# Shaping a minibinder against a DUF177 protein

Our target was a DUF177 domain-containing protein from the Terrabacteria group, possibly just one domain of it: MRYTLAQLRKMQFPHKEECEYDFNEELDGFEDVKSSDRAKVIETIANIGPDSYKVDLDIEINLMLECAVTLEVLPYKIKTKASEYYTFDKETYDNGDFILVEGQTLDTREEVLSEILIEKPMKFVKNGVSFQDEIDDEPKEKINPAFAGLKDLLK

We began with this 74-residue minibinder: QQKRKYISPRKMKALIQLLIFDYNKNKNDPEKVKEIILEFIDEYLKPQIENASEEYRKEYEEMYDFLMEYLKNQ

This is the structural model for those sequences.
């Protein structure tokens, strides 16, 4: 969703917005993704400092994924939540861990897509045939599952 | 238009998925594959090795070593 600095300065907080994204163009590049519906997102914005905002994302999307073993195309639902921190203020950016908005428009679209890609299995396998390394025992905030997938691909 | 100093391990997972996408799209062109991997190293991986906390730096260095070895064998 796109929010101008002018809009954000006159908002009452928290601000809640329901929106939809079409990511079929971005997801079409993944061979195992045969289709997706529109992502349904609830975006909740809070003001947390000078021209600085927390955006909470509640994301739901349904993918049609091809099983790597059976080649069946099956529905795969992603339902996930994330928080992102944006600032238009250079000092706040320099002294913290924020996304700096260099223009006049805060845009959450890239972060929504990133959260979907985080939750998408690198190699989808039908239930009962899964490798279980990305879902069952997933270590939080580690890159090992993605790195393992890259190593397998580049063998 | 939008930038951040640090890329979390969760975000790096997404960037690696996009690298896999670019590889699959271009896998029949070895020179393009080499270019894509070099760009990922230079734009994302090297800066995170320089800026990441010690707890994540080891994983980024291992990924760097793997990709550099892959490029040498191409």
């Amino acid at each position: 969703m796109r929010y101008t600095l002018a809009q954000l300065r006159k908002m009452q907080f928290p601000h809640k917005e329901e929106c939809e994204y079409d990511f079929n163009e971005e997801l079409d590049g993944f061979e195992d993704v045969k289709s997706s519906d529109r992502a349904k997102v609830i975006e909740t914005i809070a003001n947390i400092g000078p021209d600085s905002y927390k955006v909470d994302l509640d994301i739901e999307i349904n993918l049609m994924l091809e099983c790597a073993v059976t080649l069946e195309v099956l529905p795969y639902k992603i339902k996930t939540k994330a928080s992102e921190y944006y600032t238009f203020d250079k000092e706040t950016y320099d002294n913290g861990d924020f996304i700096l908005v260099e223009g006049q428009t805060l845009d959450t679209r890239e972060e929504v897509l990133s959260e979907i890609l985080i939750e998408k299995p690198m190699k989808f396998v039908k239930n009962g045939v899964s490798f279980q390394d990305e879902i069952d025992d997933e270590p939080k905030e580690k890159i090992n599952p993605a790195f393992a997938g890259l190593k397998d691909l580049l063998k | 238009q939008q930038k951040r100093k640090y890329i979390s391990p969760r975000k790096m997972k997404a960037l690696i998925q996009l690298l896999i996408f670019d590889y699959n799209k271009n896998k029949n062109d070895p020179e393009k594959v080499k270019e894509i991997i070099l760009e990922f190293i230079d734009e994302y991986l090297k800066p995170q090795i320089e800026n990441a906390s010690e707890e994540y730096r080891k994983e980024y260095e291992e990924m760097y070593d793997f990709l550099m070895e892959y490029l040498k064998n191409q």

The binder's N-terminal loop ran along the target strand carrying I99 and L100, near the acidic E84 and E102. Its first helix lay against the target helix bearing S114, L117 and I118, while its first and third helices met the target's hydrophobic F147, L150, L153 and L154.

Structures and mutation effects alike were inferred from computer predictions, not measured. Each design was compared with the parent sequence, meaning the best one up to that point.

## 1. Y56R

We start in the binder's third helix, where Y56 had no steady contact with the target. Placed in the parent sequence, Y56R left predicted binding where it was. The arginine found no lasting partner either, and we kept the tyrosine.

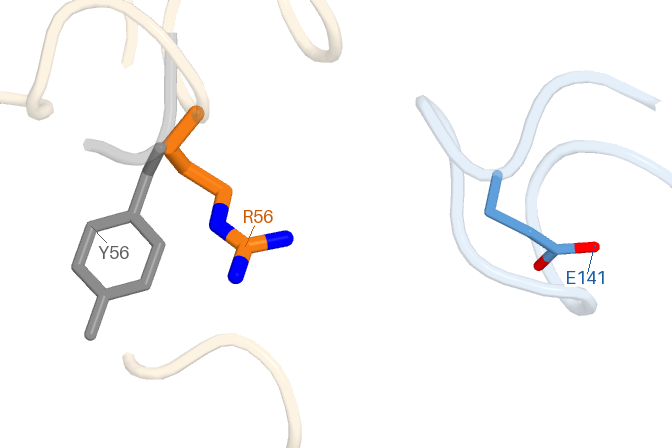
Y56R is shown with target E141, the old side chain in gray, the new one in orange and target residues in blue. Only one of the repeated predictions is pictured each time, with dashes for its possible hydrogen bonds; the text goes by what most predictions agree on, which may be fewer bonds.

## 2. Y23R

In the binder's first helix, Y23 rested against target L153 and L154. Given Y23R, the variant was expected to roughly equal the parent sequence in binding. Arginine made no steady contact, the binder shifted, and its I16, L19 and N24 each lost a contact. Those losses don't explain the even result, and Y23 stayed.

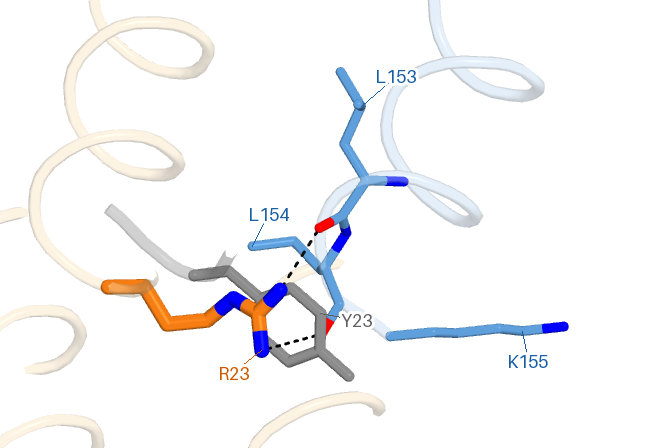
Y23R is shown with target L153, L154 and K155.

## 3. K13N

Earlier in that helix, K13 hydrogen-bonded to the backbone of target I118. With K13N, the binder was expected to bind more tightly. The asparagine lay against target N144, bonded to it through its own backbone, and reached the backbone of target A146 with its side chain. A short amide probably suited the start of this target helix better than a long, charged lysine. This design became the parent sequence.

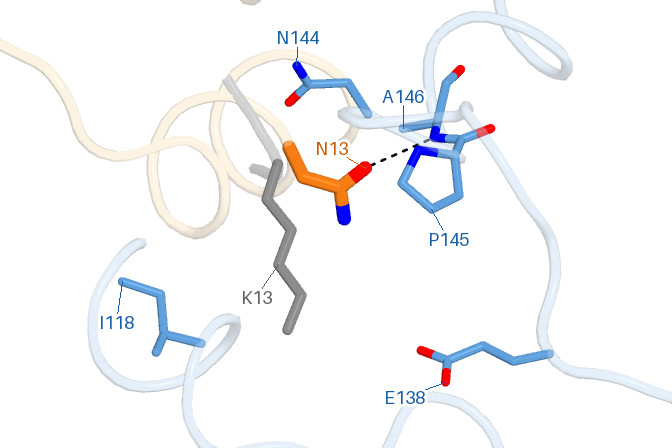
K13N is shown with target I118, N144, P145 and A146.

## 4. L19F

Binder L19, also in the first helix, touched target L150. Introducing L19F left modelled binding essentially unchanged. Phenylalanine met the same leucine, while binder I16 lost it and binder E59 gained a hydrogen bond to target N144. Either hydrophobic side chain apparently served, so we kept L19.

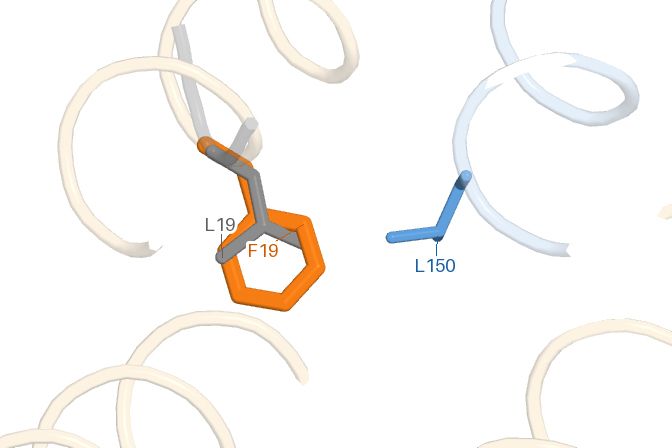
L19F is shown with target L150.

## 5. L15F

One turn back, binder L15 sat against target E110. Given L15F, the variant was expected to surpass the parent sequence in binding. The ring settled against target S114, which binder K11 now touched too, and binder R4 gained a salt bridge to target E110. The broader side chain may have seated the two helices together more snugly. We carried F15 forward alongside N13.

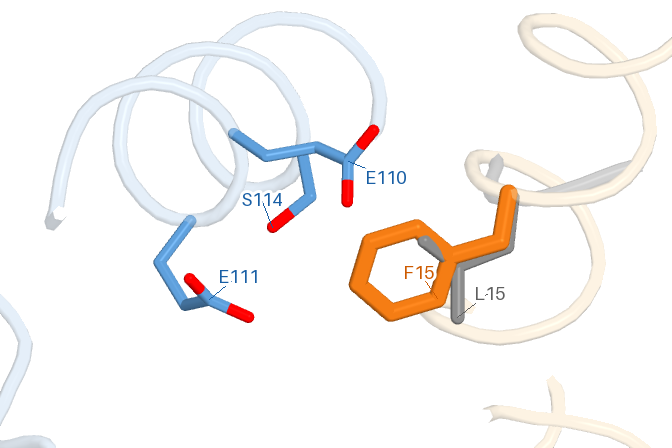
L15F is shown with target E110, E111 and S114.

## 6. R4K

Now to the binder's N-terminal loop, where R4 touched target I99 and formed salt bridges with E110 and E111. With R4K, the binder was expected to bind less tightly. Lysine kept I99 but paired with target E84 instead. Binder E43 came close to the like-charged target E110, and binder E59 lost a hydrogen bond to the backbone of target I143.

Why would such a conservative swap matter? Arginine's broad guanidinium group can span neighboring carboxylates, which lysine probably managed less well. R4 stayed.

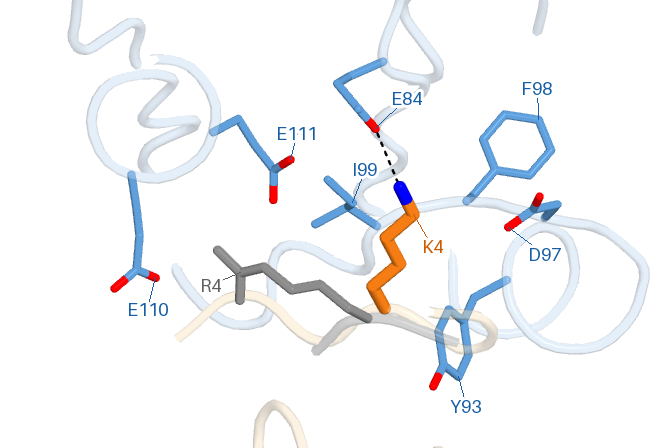
R4K is shown with target E84, I99, E110 and E111.

## 7. Y56D

By now, Y56 in the binder's third helix was touching target I143. In this parent sequence, Y56D left computed binding about where it was. Aspartate had no steady partner, binder P9 and M12 lost contacts with target I143 and N144, and the bond from binder N13's backbone to N144 disappeared. These contacts seemed individually dispensable, and we retained Y56.

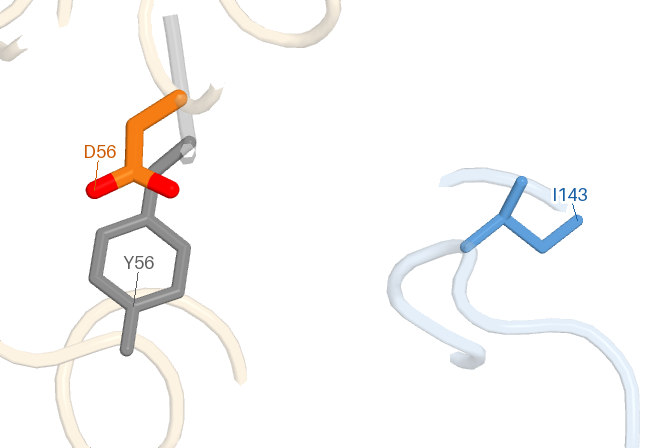
Y56D is shown with target I143.

## 8. R10L

Near the start of the first helix, binder R10 leaned on target I118 and hydrogen-bonded to its backbone. Given R10L, the variant was expected to match the parent sequence in binding. Leucine kept the nonpolar contact without the bond, while binder N13 gained target P145 and binder E59 lost target F147. Covering I118 may have been enough here. The mutation was set aside.

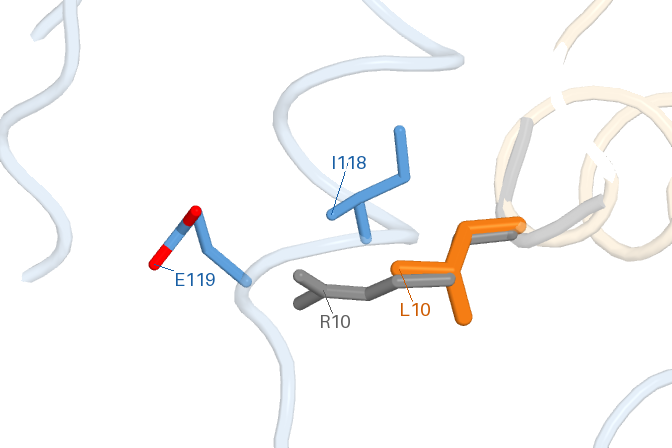
R10L is shown with target I118 and E119.

## 9. E62V

In the third helix, binder E62 touched target F147 and formed a salt bridge with K151. With E62V, the binder was expected to bind about as tightly. Valine still met F147, though the salt bridge went, as did binder P9's contact with target I143. Surface charge pairs compete with water, which may be why this one seemed expendable. We kept E62.

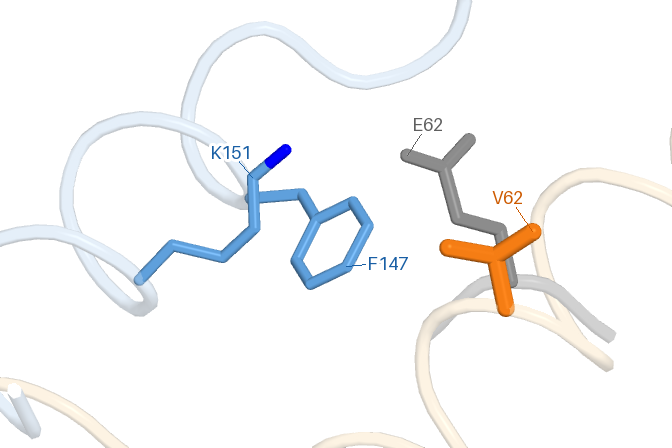
E62V is shown with target F147 and K151.

## 10. N13K

Binder N13 was hydrogen-bonded to target N144 and the backbone of A146, and N13K restored the starting residue, now alongside F15. This mutation shifted predicted binding sharply for the worse. Lysine only grazed target M122, I143 and A146, binder P9 lost target I143, and binder M12 and I16 lost target N144. Together with design 3, this suggested that asparagine helped hold that whole target segment against the binder. N13 remained.

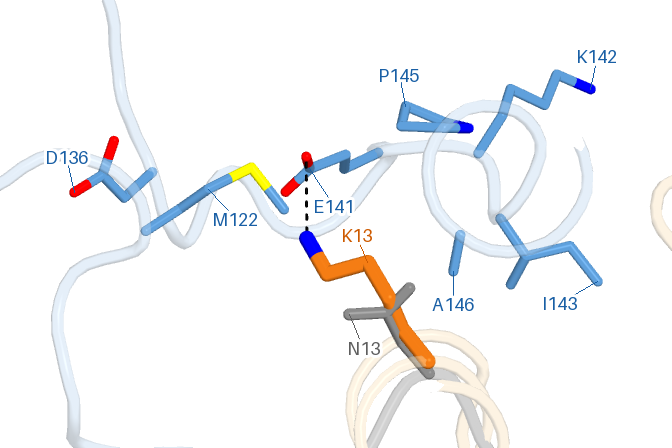
N13K is shown with target M122, I143, P145 and A146.

## 11. F21A

Farther along the first helix, binder F21 lay against target E25 and E26. Given F21A, the variant was expected to outdo the parent sequence in binding. Alanine nestled against target G29 and F30, binder L18 gained F30, and binder Q17 gained target M122. Binder K25 traded its salt bridge with target E25 for a backbone hydrogen bond to that residue, while binder K3 and K11 lost contacts with target Y93 and E115.

Removing the ring probably let the helix approach the target more closely. A21 joined N13 and F15 in the parent sequence.

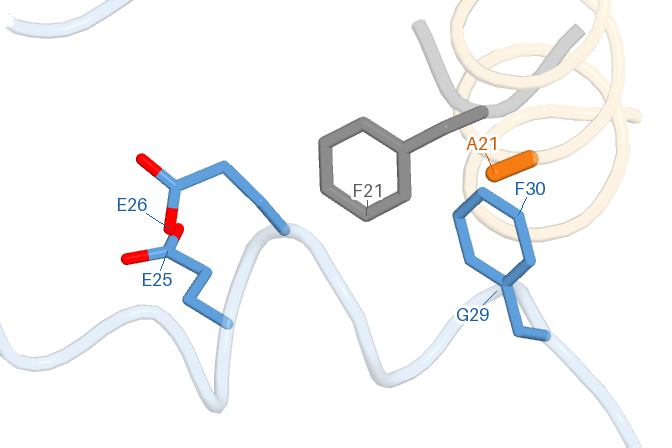
F21A is shown with target E25, E26, G29 and F30.

## 12. F66I

Back in the third helix, binder F66 touched target K151 and L154. With F66I, the binder was expected to bind about as well. Isoleucine kept K151 and exchanged L154 for F147, while binder M63 reached target L150. The contacts seemed to redistribute without net benefit, so F66 stayed.

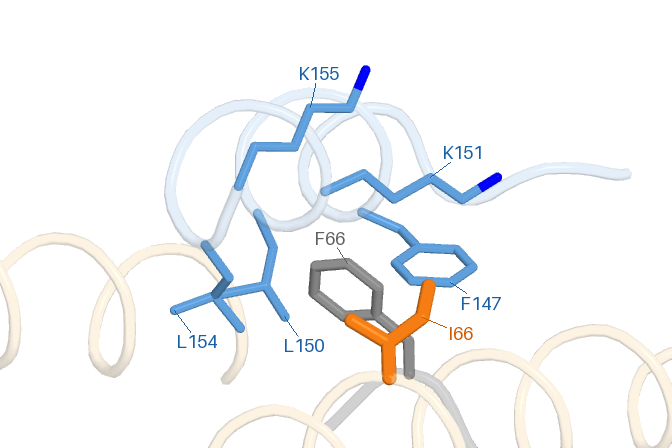
F66I is shown with target F147, L150, K151 and L154.

## 13. L18F

Binder L18, in the first helix, fitted among target F30, L113 and L117. Placing L18F in the parent sequence weakened predicted binding. The ring kept L113 and L117 but lost F30, and binder K11 and M12 lost target I118 and N144. Binder E43 moved away from target E110, but easing that repulsion evidently did not compensate. A rigid ring probably fitted this hydrophobic cluster less well than leucine, which we kept.

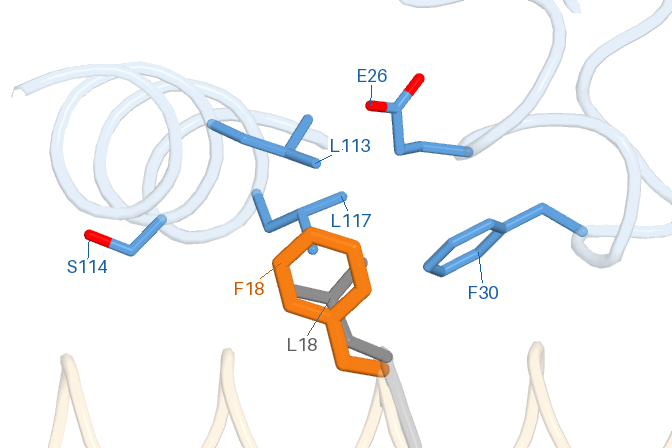
L18F is shown with target F30, L113 and L117.

## 14. Q2M

In the N-terminal loop, binder Q2 touched target I99 and V101 and hydrogen-bonded to the backbone of D107. Given Q2M, the variant was expected to bind on a par with the parent sequence. Methionine gave up that bond but added target Y86, with a few contacts changing elsewhere. Nonpolar contact may have offset the lost polar one, and Q2 remained.

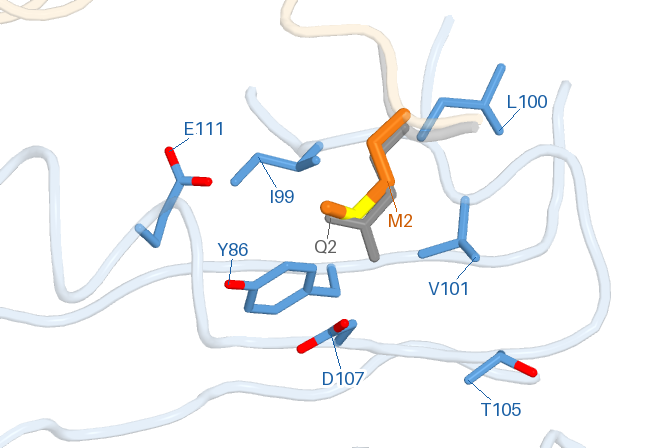
Q2M is shown with target Y86, I99, V101 and D107.

## 15. F66Q

We return to binder F66, still against target K151 and L154. With F66Q, the binder was expected to bind roughly as tightly. Glutamine only brushed these residues and target F147, and binder Y23 lost L154. Meanwhile, binder I20, Y60 and M63 gained contacts with target G149, N144 and L150, respectively. As with isoleucine, neighbors may have compensated. We left F66 in place.

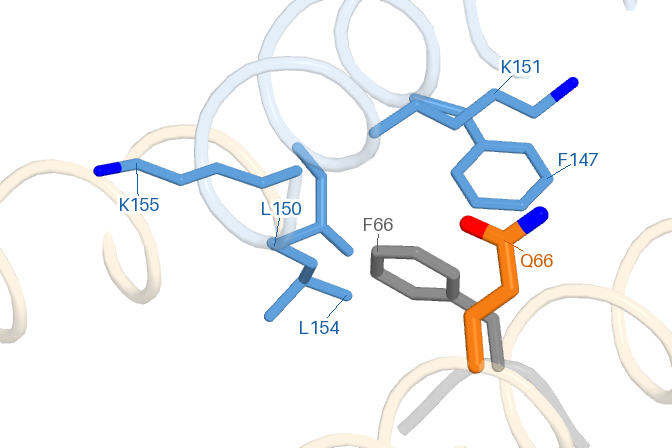
F66Q is shown with target F147, K151 and L154.

## 16. K5L

Binder K5, in the loop, lay against target Y93 and hydrogen-bonded to the backbones of Y93, D94 and G96. Introducing K5L made no real difference to modelled binding. Leucine still touched Y93 and bonded to it through its own backbone. Binder K11 regained its salt bridge to target E115, while binder M12 lost target N144. The lysine's amino group appeared optional, but we kept K5.

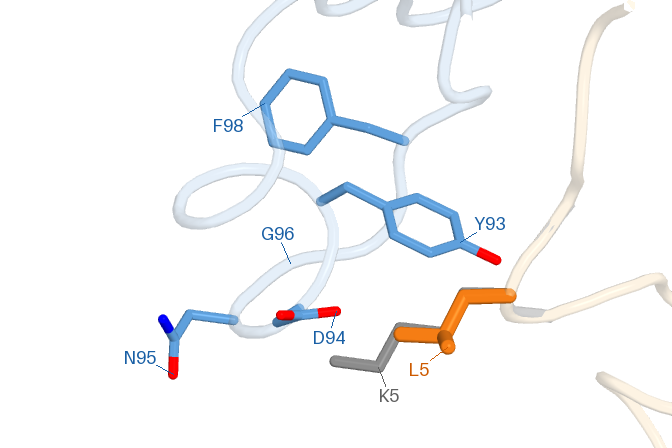
K5L is shown with target Y93, D94 and G96.

## 17. I16F

In the first helix, binder I16 touched target N144, A146 and L150. Given I16F, the variant was expected to equal the parent sequence in binding, near enough. The ring exchanged A146 for F147, which binder F66 also gained and binder E59 lost. Binder M12's contact and N13's backbone bond with target N144 disappeared. Gains and losses may have balanced, and I16 stayed.

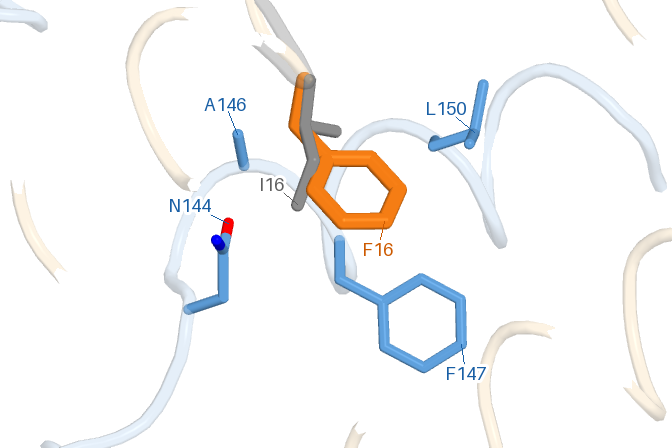
I16F is shown with target N144, A146, F147 and L150.

## What this target wants from a binder

The best design carried K13N+L15F+F21A and was predicted to bind far better than the starting one, with a confidently modelled interface.

Here is its sequence: QQKRKYISPRKMNAFIQLLIADYNKNKNDPEKVKEIILEFIDEYLKPQIENASEEYRKEYEEMYDFLMEYLKNQ

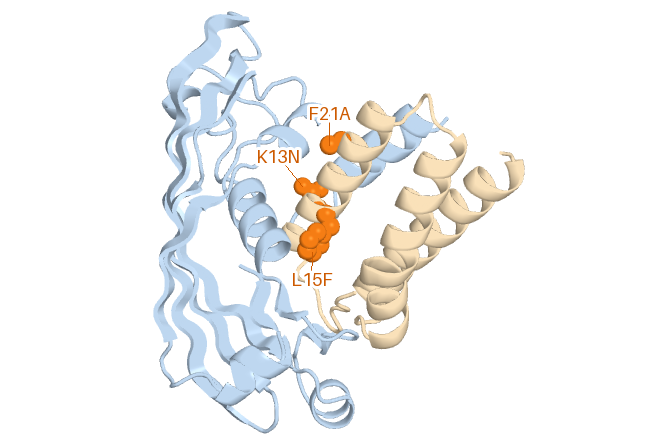
The final complex is shown with the target in pale blue, the binder in pale orange and the side chains that differ from the start as orange spheres.

The predictions favored a first helix with side chains sized to their surroundings: asparagine at binder position 13 for target N144 and A146, phenylalanine at 15 against S114, leucine at 18 among F30, L113 and L117, and a small alanine at 21 facing G29 and F30. In the loop, they favored arginine at 4 for target E110 and E111.

Binder positions 16, 19 and 20 covered target L150 with hydrophobic side chains, and phenylalanine was tolerated at 16 or 19. Positions 2, 5, 10, 23, 56, 62 and 66 accepted the mutations tried with little predicted change.

What the predictions advised against was lysine at 13 above all, along with lysine at 4 and a bulky phenylalanine at 18 or 21.